A glutamate on a loop of the target, flanked by a lysine and a proline, sits amid the site addressed here, offering charge and hydrogen bonds beside nonpolar surface. The target is a DHHA1 domain-containing protein from Mycoplasmatota, possibly just one domain of it, and the binder is a nanobody. All structures and binding outcomes are computational estimates, and none has been measured.

Target sequence: MAYYDKVVPTDVVSMAADEILRTAGRKAAFVIAKMSDEKGYKLSARGIETNVQVIAEAVGGGGHFASAAARTKEPLKVFVENIRQAIIDKKEG

Starting nanobody: QVQLQESGGGLVQAGGSLRLSCVASGRGARINSMVWFRQAPGKERKFVAAIGPRTTEYAESVKGRFTISRDNAKNTVHLQMNSLKPEDTAVYYCHSNLPRFYGEYWGKGTQVTVSS

Computed backbone of the complex, before any changes:
């Protein structure tokens, strides 16, 4: 999971998630970046044969099986913890 | 249908205390995290405090005076506000990204007025 606490365009967040997936042995990538002070943070999630949609939905987002997103105005630390908890819950369920 | 509702606002003298509550309601609604924002007249909405599964965060201006807590059995988050100052006067909003409910959820706000 990669974090950016600087404003970046949403296209950059998606491209970073895609690049993480190119790493050998990875099945999912989660990238969080700041959209603006007013718009908060965006999660971009990508998977290879891995359901990342369920992770995004757990934090109020959505999308498709292997490509999903979520947004929040929560602080970064809180958003990251919610995403980590969703990943843990998926493995245990 | 999912709703967030604040309560506990009011008029209080400087140095006093108030306890705000935010309740999530609706079948299947469960708070993982909650954020309090406040908005003074003519100002932007500003972060006050947040509570997550294992974390709490506070704006510097309220550290040591405000305490955020949760009651999971009642699906409620509280904001205990002590040593209130006139500059704390604002409408206080709760906000959450509720699990399995698409989008961002906000309460309608509760007015807090601190007189000098």
């Amino acid at each position: 999971m990669a974090y950016y606490d600087k404003v970046v365009p949403t296209d950059v967040v998606s491209m970073a998630a895609d690049e993480i997936l190119r790493t050998a042995g990875r099945k999912a990538a989660f990238v969080i970046a700041k959209m603006s002070d007013e718009k908060g943070y965006k999660l971009s999630a990508r998977g290879i044969e891995t359901n990342v949609q369920v992770i995004a939905e757990a934090v109020g987002g959505g999308g498709h099986f292997a490509s999903a997103a979520a947004r929040t105005k929560e602080p970064l630390k809180v958003f990251v913890e919610n995403i980590r908890q969703a990943i843990i819950d998926k493995k245990e369920g | 249908q999912v709703q967030l509702q604040e309560s506990g606002g009011g008029l209080v003298q400087a140095g006093g205390s108030l306890r705000l509550s935010c309740v999530a309601s609706g079948r299947g609604a469960r708070i993982n995290s909650m954020v309090w924002f406040r908005q003074a007249p003519g100002k932007e909405r500003k972060f006050v405090a947040a509570i997550g599964p294992r974390t709490t965060e506070y704006a510097e201006s309220v550290k040591g005076r405000f305490t955020i807590s949760r009651d999971n059995a009642k699906n409620t988050v509280h904001l205990q506000m002590n040593s209130l100052k006139p500059e704390d006067t604002a409408v206080y909003y709760c906000h959450s990204n509720l699990p399995r409910f698409y989008g961002e959820y906000w309460g309608k706000g509760t007015q807090v007025t601190v007189s000098s």

Numbering runs sequentially along each chain, without an antibody scheme. The glutamate is target E74, and the nanobody meets it and its surroundings with its three binding loops (CDR1, CDR2 and CDR3) and part of its framework. Each step alters the incumbent, the best design so far.

## Step 1: E57Y

The CDR2 change E57Y is predicted to weaken binding greatly. Binder E57 rests against target P75 and K77, whereas the variant cannot be placed reliably. A bulky ring may fit poorly, or the negative charge near the lysine may be missed.

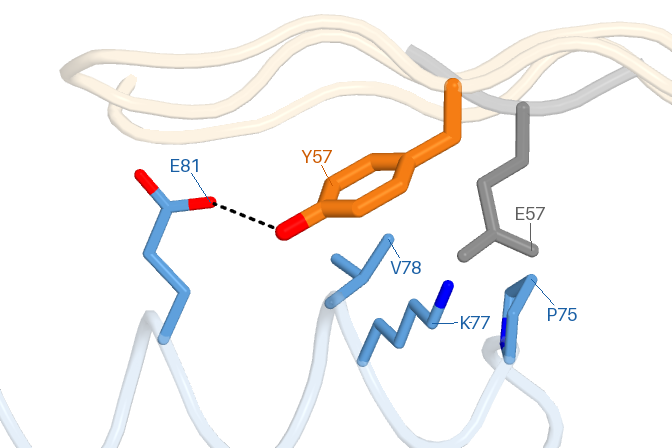
Binder E57Y near target P75, K77, V78 and E81, with the old side chain gray, the new one orange and target residues blue. In every panel, a dashed line is a polar contact in that particular model; the text counts only contacts that most of the models share.

## Step 2: S33D

With S33D in CDR1, the modelled interaction gets much weaker. The serine hydrogen-bonds to target E74 and N82. The variant has no dependable pose, but aspartate is larger and would bring a negative charge up to E74, a plausible source of repulsion.

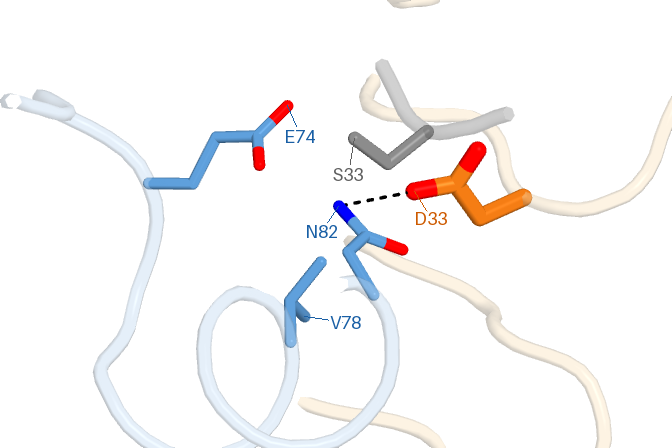
Binder S33D beside target E74, V78 and N82.

## Step 3: R100Y

R100Y in CDR3 is predicted to strengthen binding, and the variant becomes the incumbent. Both residues make a backbone-to-backbone hydrogen bond with target E57, but tyrosine also lies against E57 and A58. Its flat ring probably helps by covering helix surface that the small alanine leaves accessible.

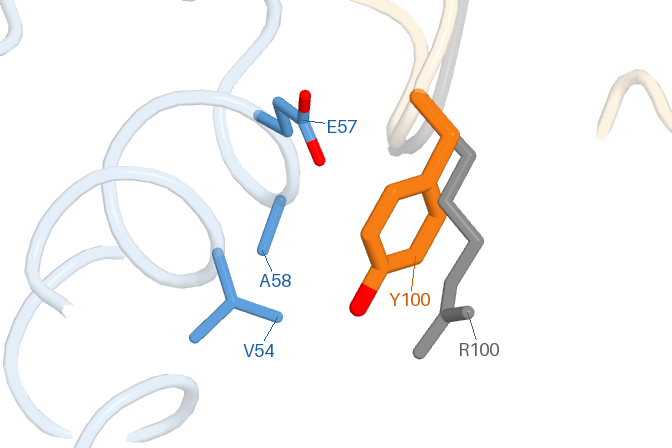
Binder R100Y with target V54, E57 and A58.

## Step 4: T55I

T55I in CDR2 leaves predicted binding about the same. Threonine contacts target E81, and isoleucine additionally reaches K77 and V78. However, binder P53 loses contact with target N82, and binder R54 loses its hydrogen bond to target Q85. Gains and losses seem to cancel, and the incumbent stays.

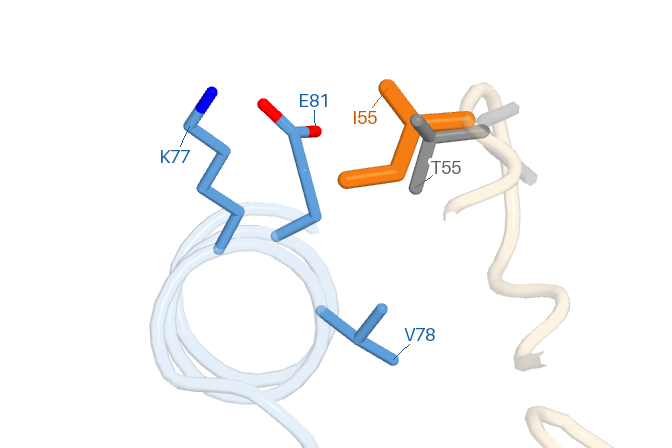
Binder T55I alongside target K77, V78 and E81.

## Step 5: S33H and F101Q

Together, S33H in CDR1 and F101Q in CDR3 make the modelled interaction far weaker, with no trustworthy arrangement of the complex. In the incumbent, F101 only grazes target G60, while S33 bonds to target E74 and N82. Crowding by histidine is the likelier cause, though the pair cannot be separated.

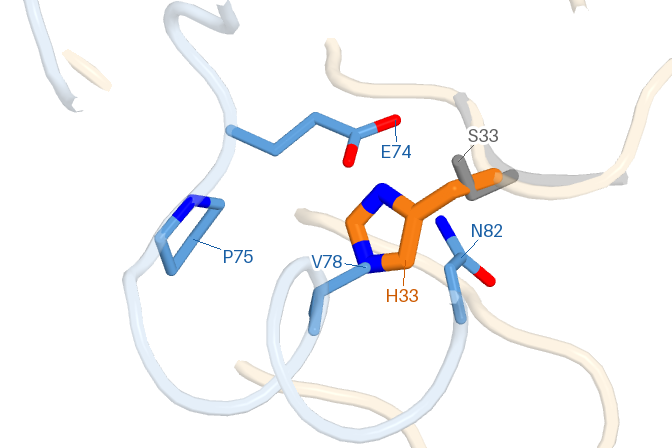
Binder S33H, laid onto the earlier design's pose, near target E74, P75, V78 and N82.

## Step 6: P53S

Predicted binding is essentially unmoved by P53S in CDR2, which is not kept. Proline rests on target N82, whereas serine hydrogen-bonds to target E81 through backbone and side chain. Binder T55 also trades packing on E81 for a hydrogen bond. Perhaps offsetting these bonds, binder F37 and R54 lose their contacts with target K73 and Q85, respectively.

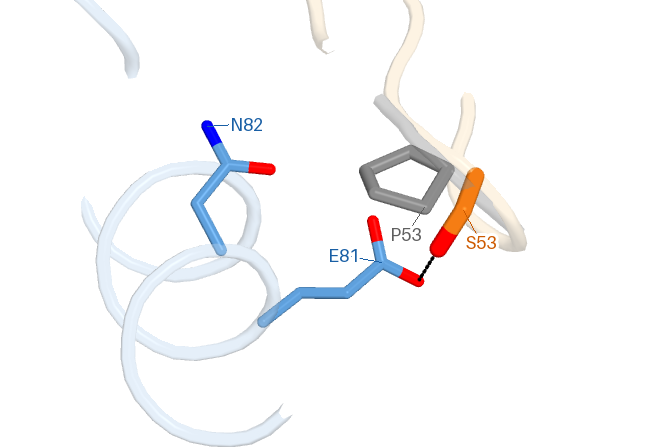
Binder P53S next to target E81 and N82.

## Step 7: A50F and L98V

Combining A50F in CDR2 with L98V in CDR3 is predicted to weaken binding sharply. Binder A50 sits against target P75, and L98 merely brushes target G60. The variant's placement is uncertain. Phenylalanine may overfill a space suited to a methyl group, but L98V could contribute too.

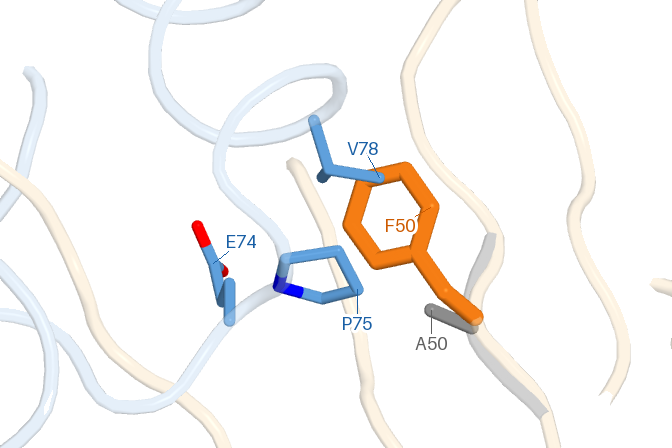
Binder A50F, superimposed on the earlier design's pose, with target E74, P75 and V78.

## Step 8: T55V

After T55V in CDR2, the modelled interaction is about as strong as before, so threonine stays. Valine keeps the contact with target E81 and adds V78, while binder P53 parts from target N82. As with isoleucine, extra nonpolar contact here comes with a loss nearby.

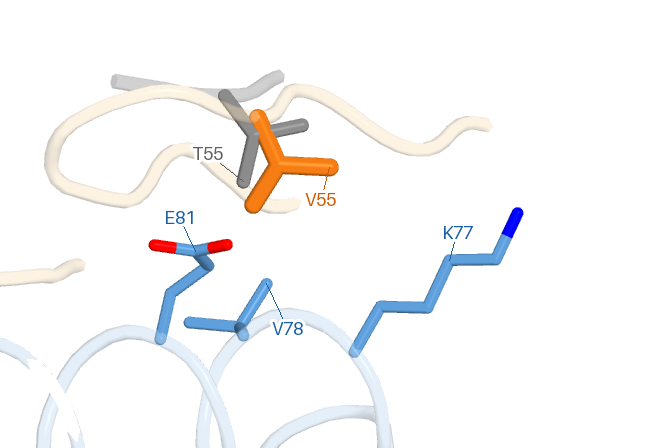
Binder T55V near target K77, V78 and E81.

## Step 9: M34A and Y102F

The modelled interaction gets stronger with M34A in CDR1 and Y102F in CDR3, and both are carried forward. Binder position 34 hardly meets target E74 before or after, and either ring at 102 lies on target G61. The contacts do not explain the gain, and neither change can be credited alone.

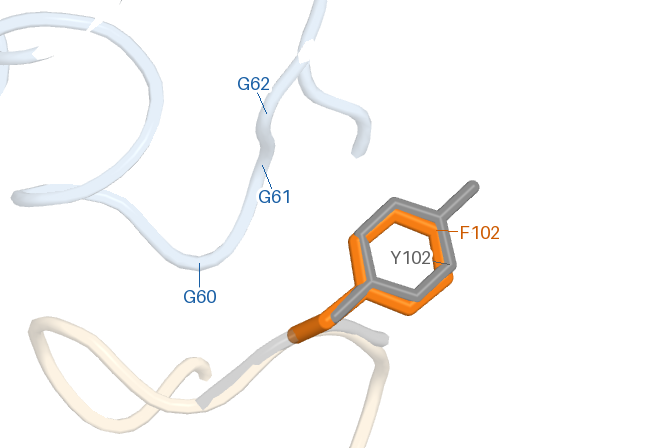
Binder Y102F beside target G60, G61 and G62.

## Step 10: T55S and Y100K

T55S in CDR2 with Y100K in CDR3 is predicted to weaken binding. Serine replaces packing against target E81 with a hydrogen bond. Lysine preserves the backbone bond to target E57 but gives up the ring's contact with E57 and A58. That loss fits the lesson of step 3, although T55S may share responsibility.

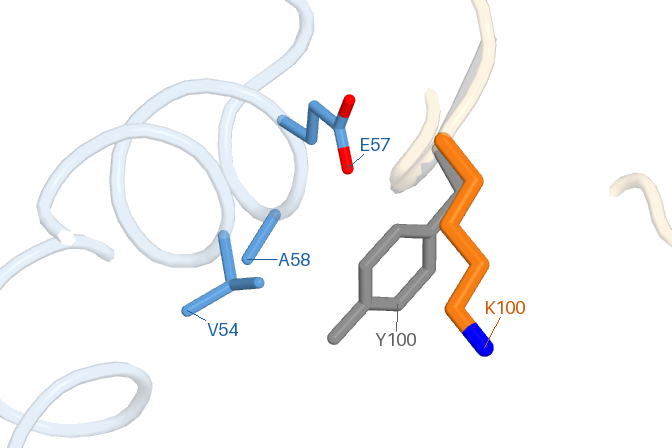
Binder Y100K with target V54, E57 and A58.

## Step 11: N97Y

Predicted binding falls steeply with N97Y in CDR3. The asparagine hydrogen-bonds to the backbone of target R71 and to T72, against which it also packs. No convincing pose emerges for tyrosine, which is probably too long to reproduce this close polar fit along the target's strand.

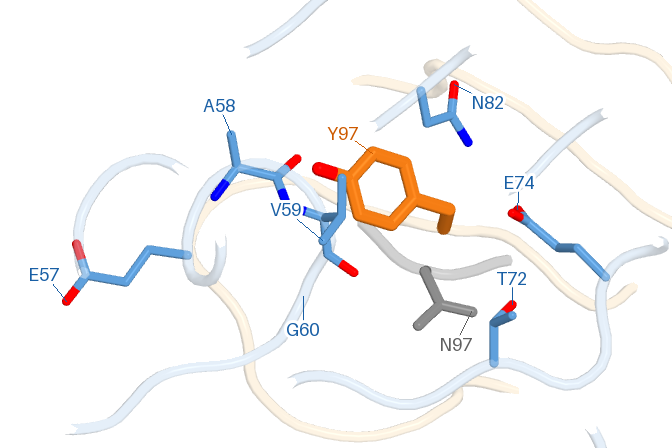
Binder N97Y, laid onto the earlier design's pose, amid target residues including G60, T72 and E74.

## Step 12: S33Y

S33Y in CDR1 makes the modelled interaction much weaker. The incumbent's serine bridges target E74 and N82, while the variant has no well-defined position. Tyrosine also carries a hydroxyl, but presumably holds it too far from the backbone to serve the same partners.

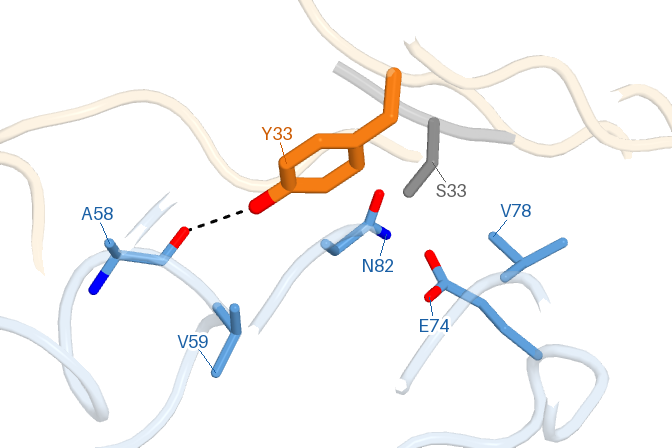
Binder S33Y near target A58, V59, E74, V78 and N82.

## Step 13: N97F

The CDR3 change N97F is predicted to weaken binding severely, and the complex cannot be modelled with confidence. A phenylalanine side chain cannot make asparagine's hydrogen bonds to target R71 and T72. Rings with and without a hydroxyl fare poorly, suggesting a need for something compact and polar.

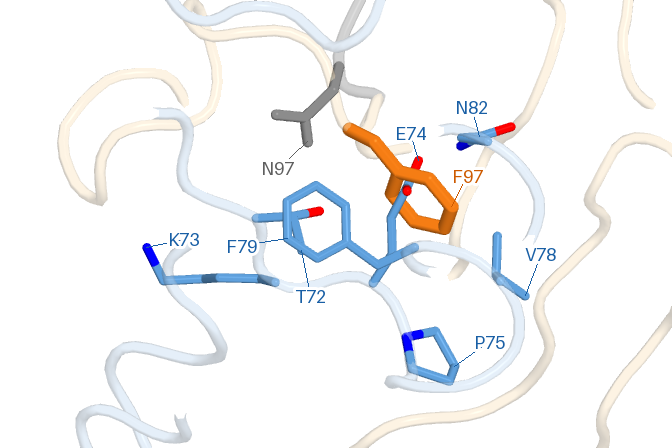
Binder N97F, overlaid on the earlier design's pose, with target residues including T72, K73 and E74.

## Step 14: S33D

Tried again on the present incumbent, S33D gives a far weaker modelled interaction and no reliable pose. The changes adopted since step 2 apparently cannot compensate for disturbing the serine's bonds to target E74 and N82.

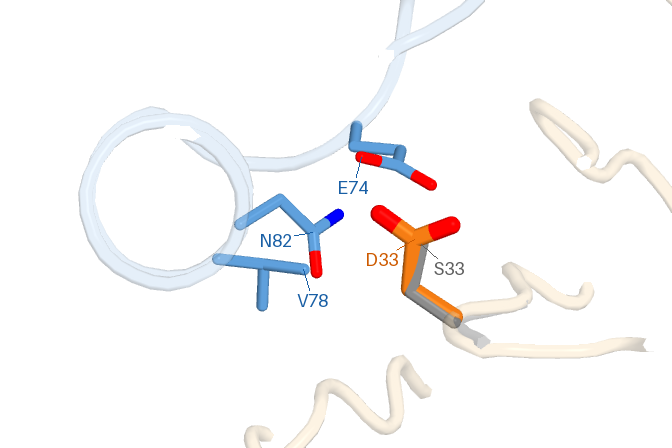
Binder S33D, placed on the earlier design's pose, beside target E74, V78 and N82.

## Step 15: S33K and G52S

Pairing S33K in CDR1 with G52S in CDR2 is predicted to weaken binding greatly. Binder G52 only skims target V78 and E81, and the variant's contacts cannot be assigned. Lysine could in principle pair with target E74, yet may not fit where serine bonds. Adding a side chain at 52 could also cost something.

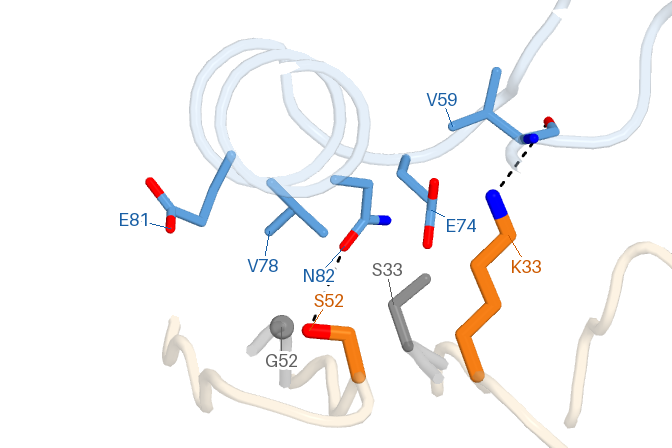
Binder S33K and G52S with target V59, E74, V78, E81 and N82.

## Step 16: V35T

With V35T in CDR1, the modelled interaction gets stronger, giving a new incumbent. Valine packs against target E74, whereas threonine makes only glancing contact with E74 and P75. Meanwhile, binder E104 gains packing on target T72 and a hydrogen bond to the K73 backbone. A similarly sized but more polar residue may suit the nearby glutamate and let CDR3 settle closer.

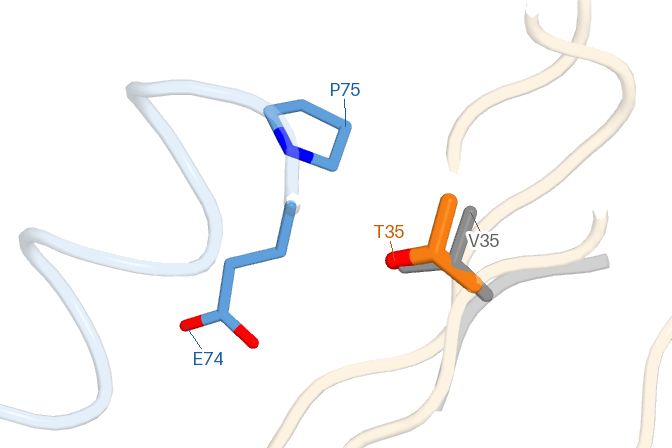
Binder V35T next to target E74 and P75.

## Step 17: F101H

F101H in CDR3 makes no appreciable difference to predicted binding and is not adopted. Either ring scarcely reaches target G60. A salt bridge appears between binder R54 and target E81 without evident benefit, perhaps because water competes for both charges.

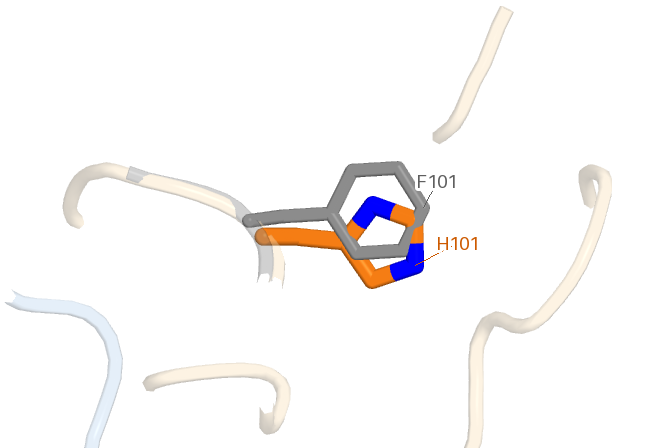
Binder F101H, with no target residue close enough to be drawn.

## What the predictions favor

The best design carries M34A, V35T, R100Y and Y102F. It is predicted to bind much more strongly than the starting nanobody, with moderate confidence in its modelled interface.

Final nanobody: QVQLQESGGGLVQAGGSLRLSCVASGRGARINSATWFRQAPGKERKFVAAIGPRTTEYAESVKGRFTISRDNAKNTVHLQMNSLKPEDTAVYYCHSNLPYFFGEYWGKGTQVTVSS

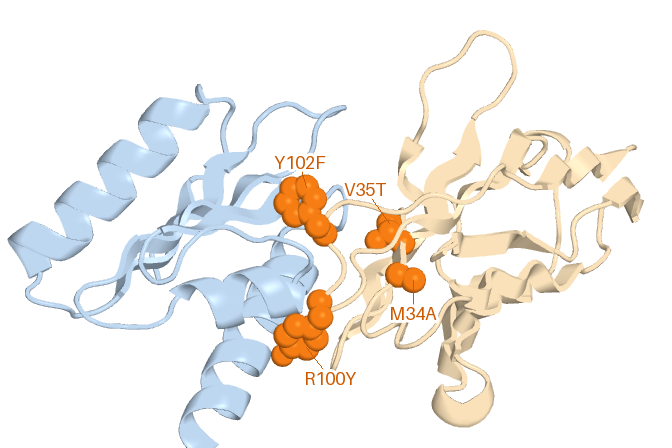
The whole final complex, with the target pale blue, the binder pale orange and side chains that differ from the start as orange spheres.

The predictions favor compact polar residues at the center: binder S33 bonding to target E74 and N82, binder N97 bonding to target R71 and T72, and threonine over valine at 35. In CDR3, they favor tyrosine at 100 against target E57 and A58, while F102, lying on target G61, is supported only together with A34.

Around this center, binder F47, A50 and E57 meet target P75. Binder F37, H95 and W106 pack against target K73, which forms a salt bridge with binder E104, and binder G103 bonds to the backbone of target G60. Most of these surrounding positions are untested.

The models argue against larger or charged residues at binder position 33, aromatic rings at 97 and tyrosine at 57. Paired changes also cast doubt on bulk at 50 and lysine at 100. Positions 53, 55 and 101 tolerate the single changes tried, but the added contacts bring no predicted gain.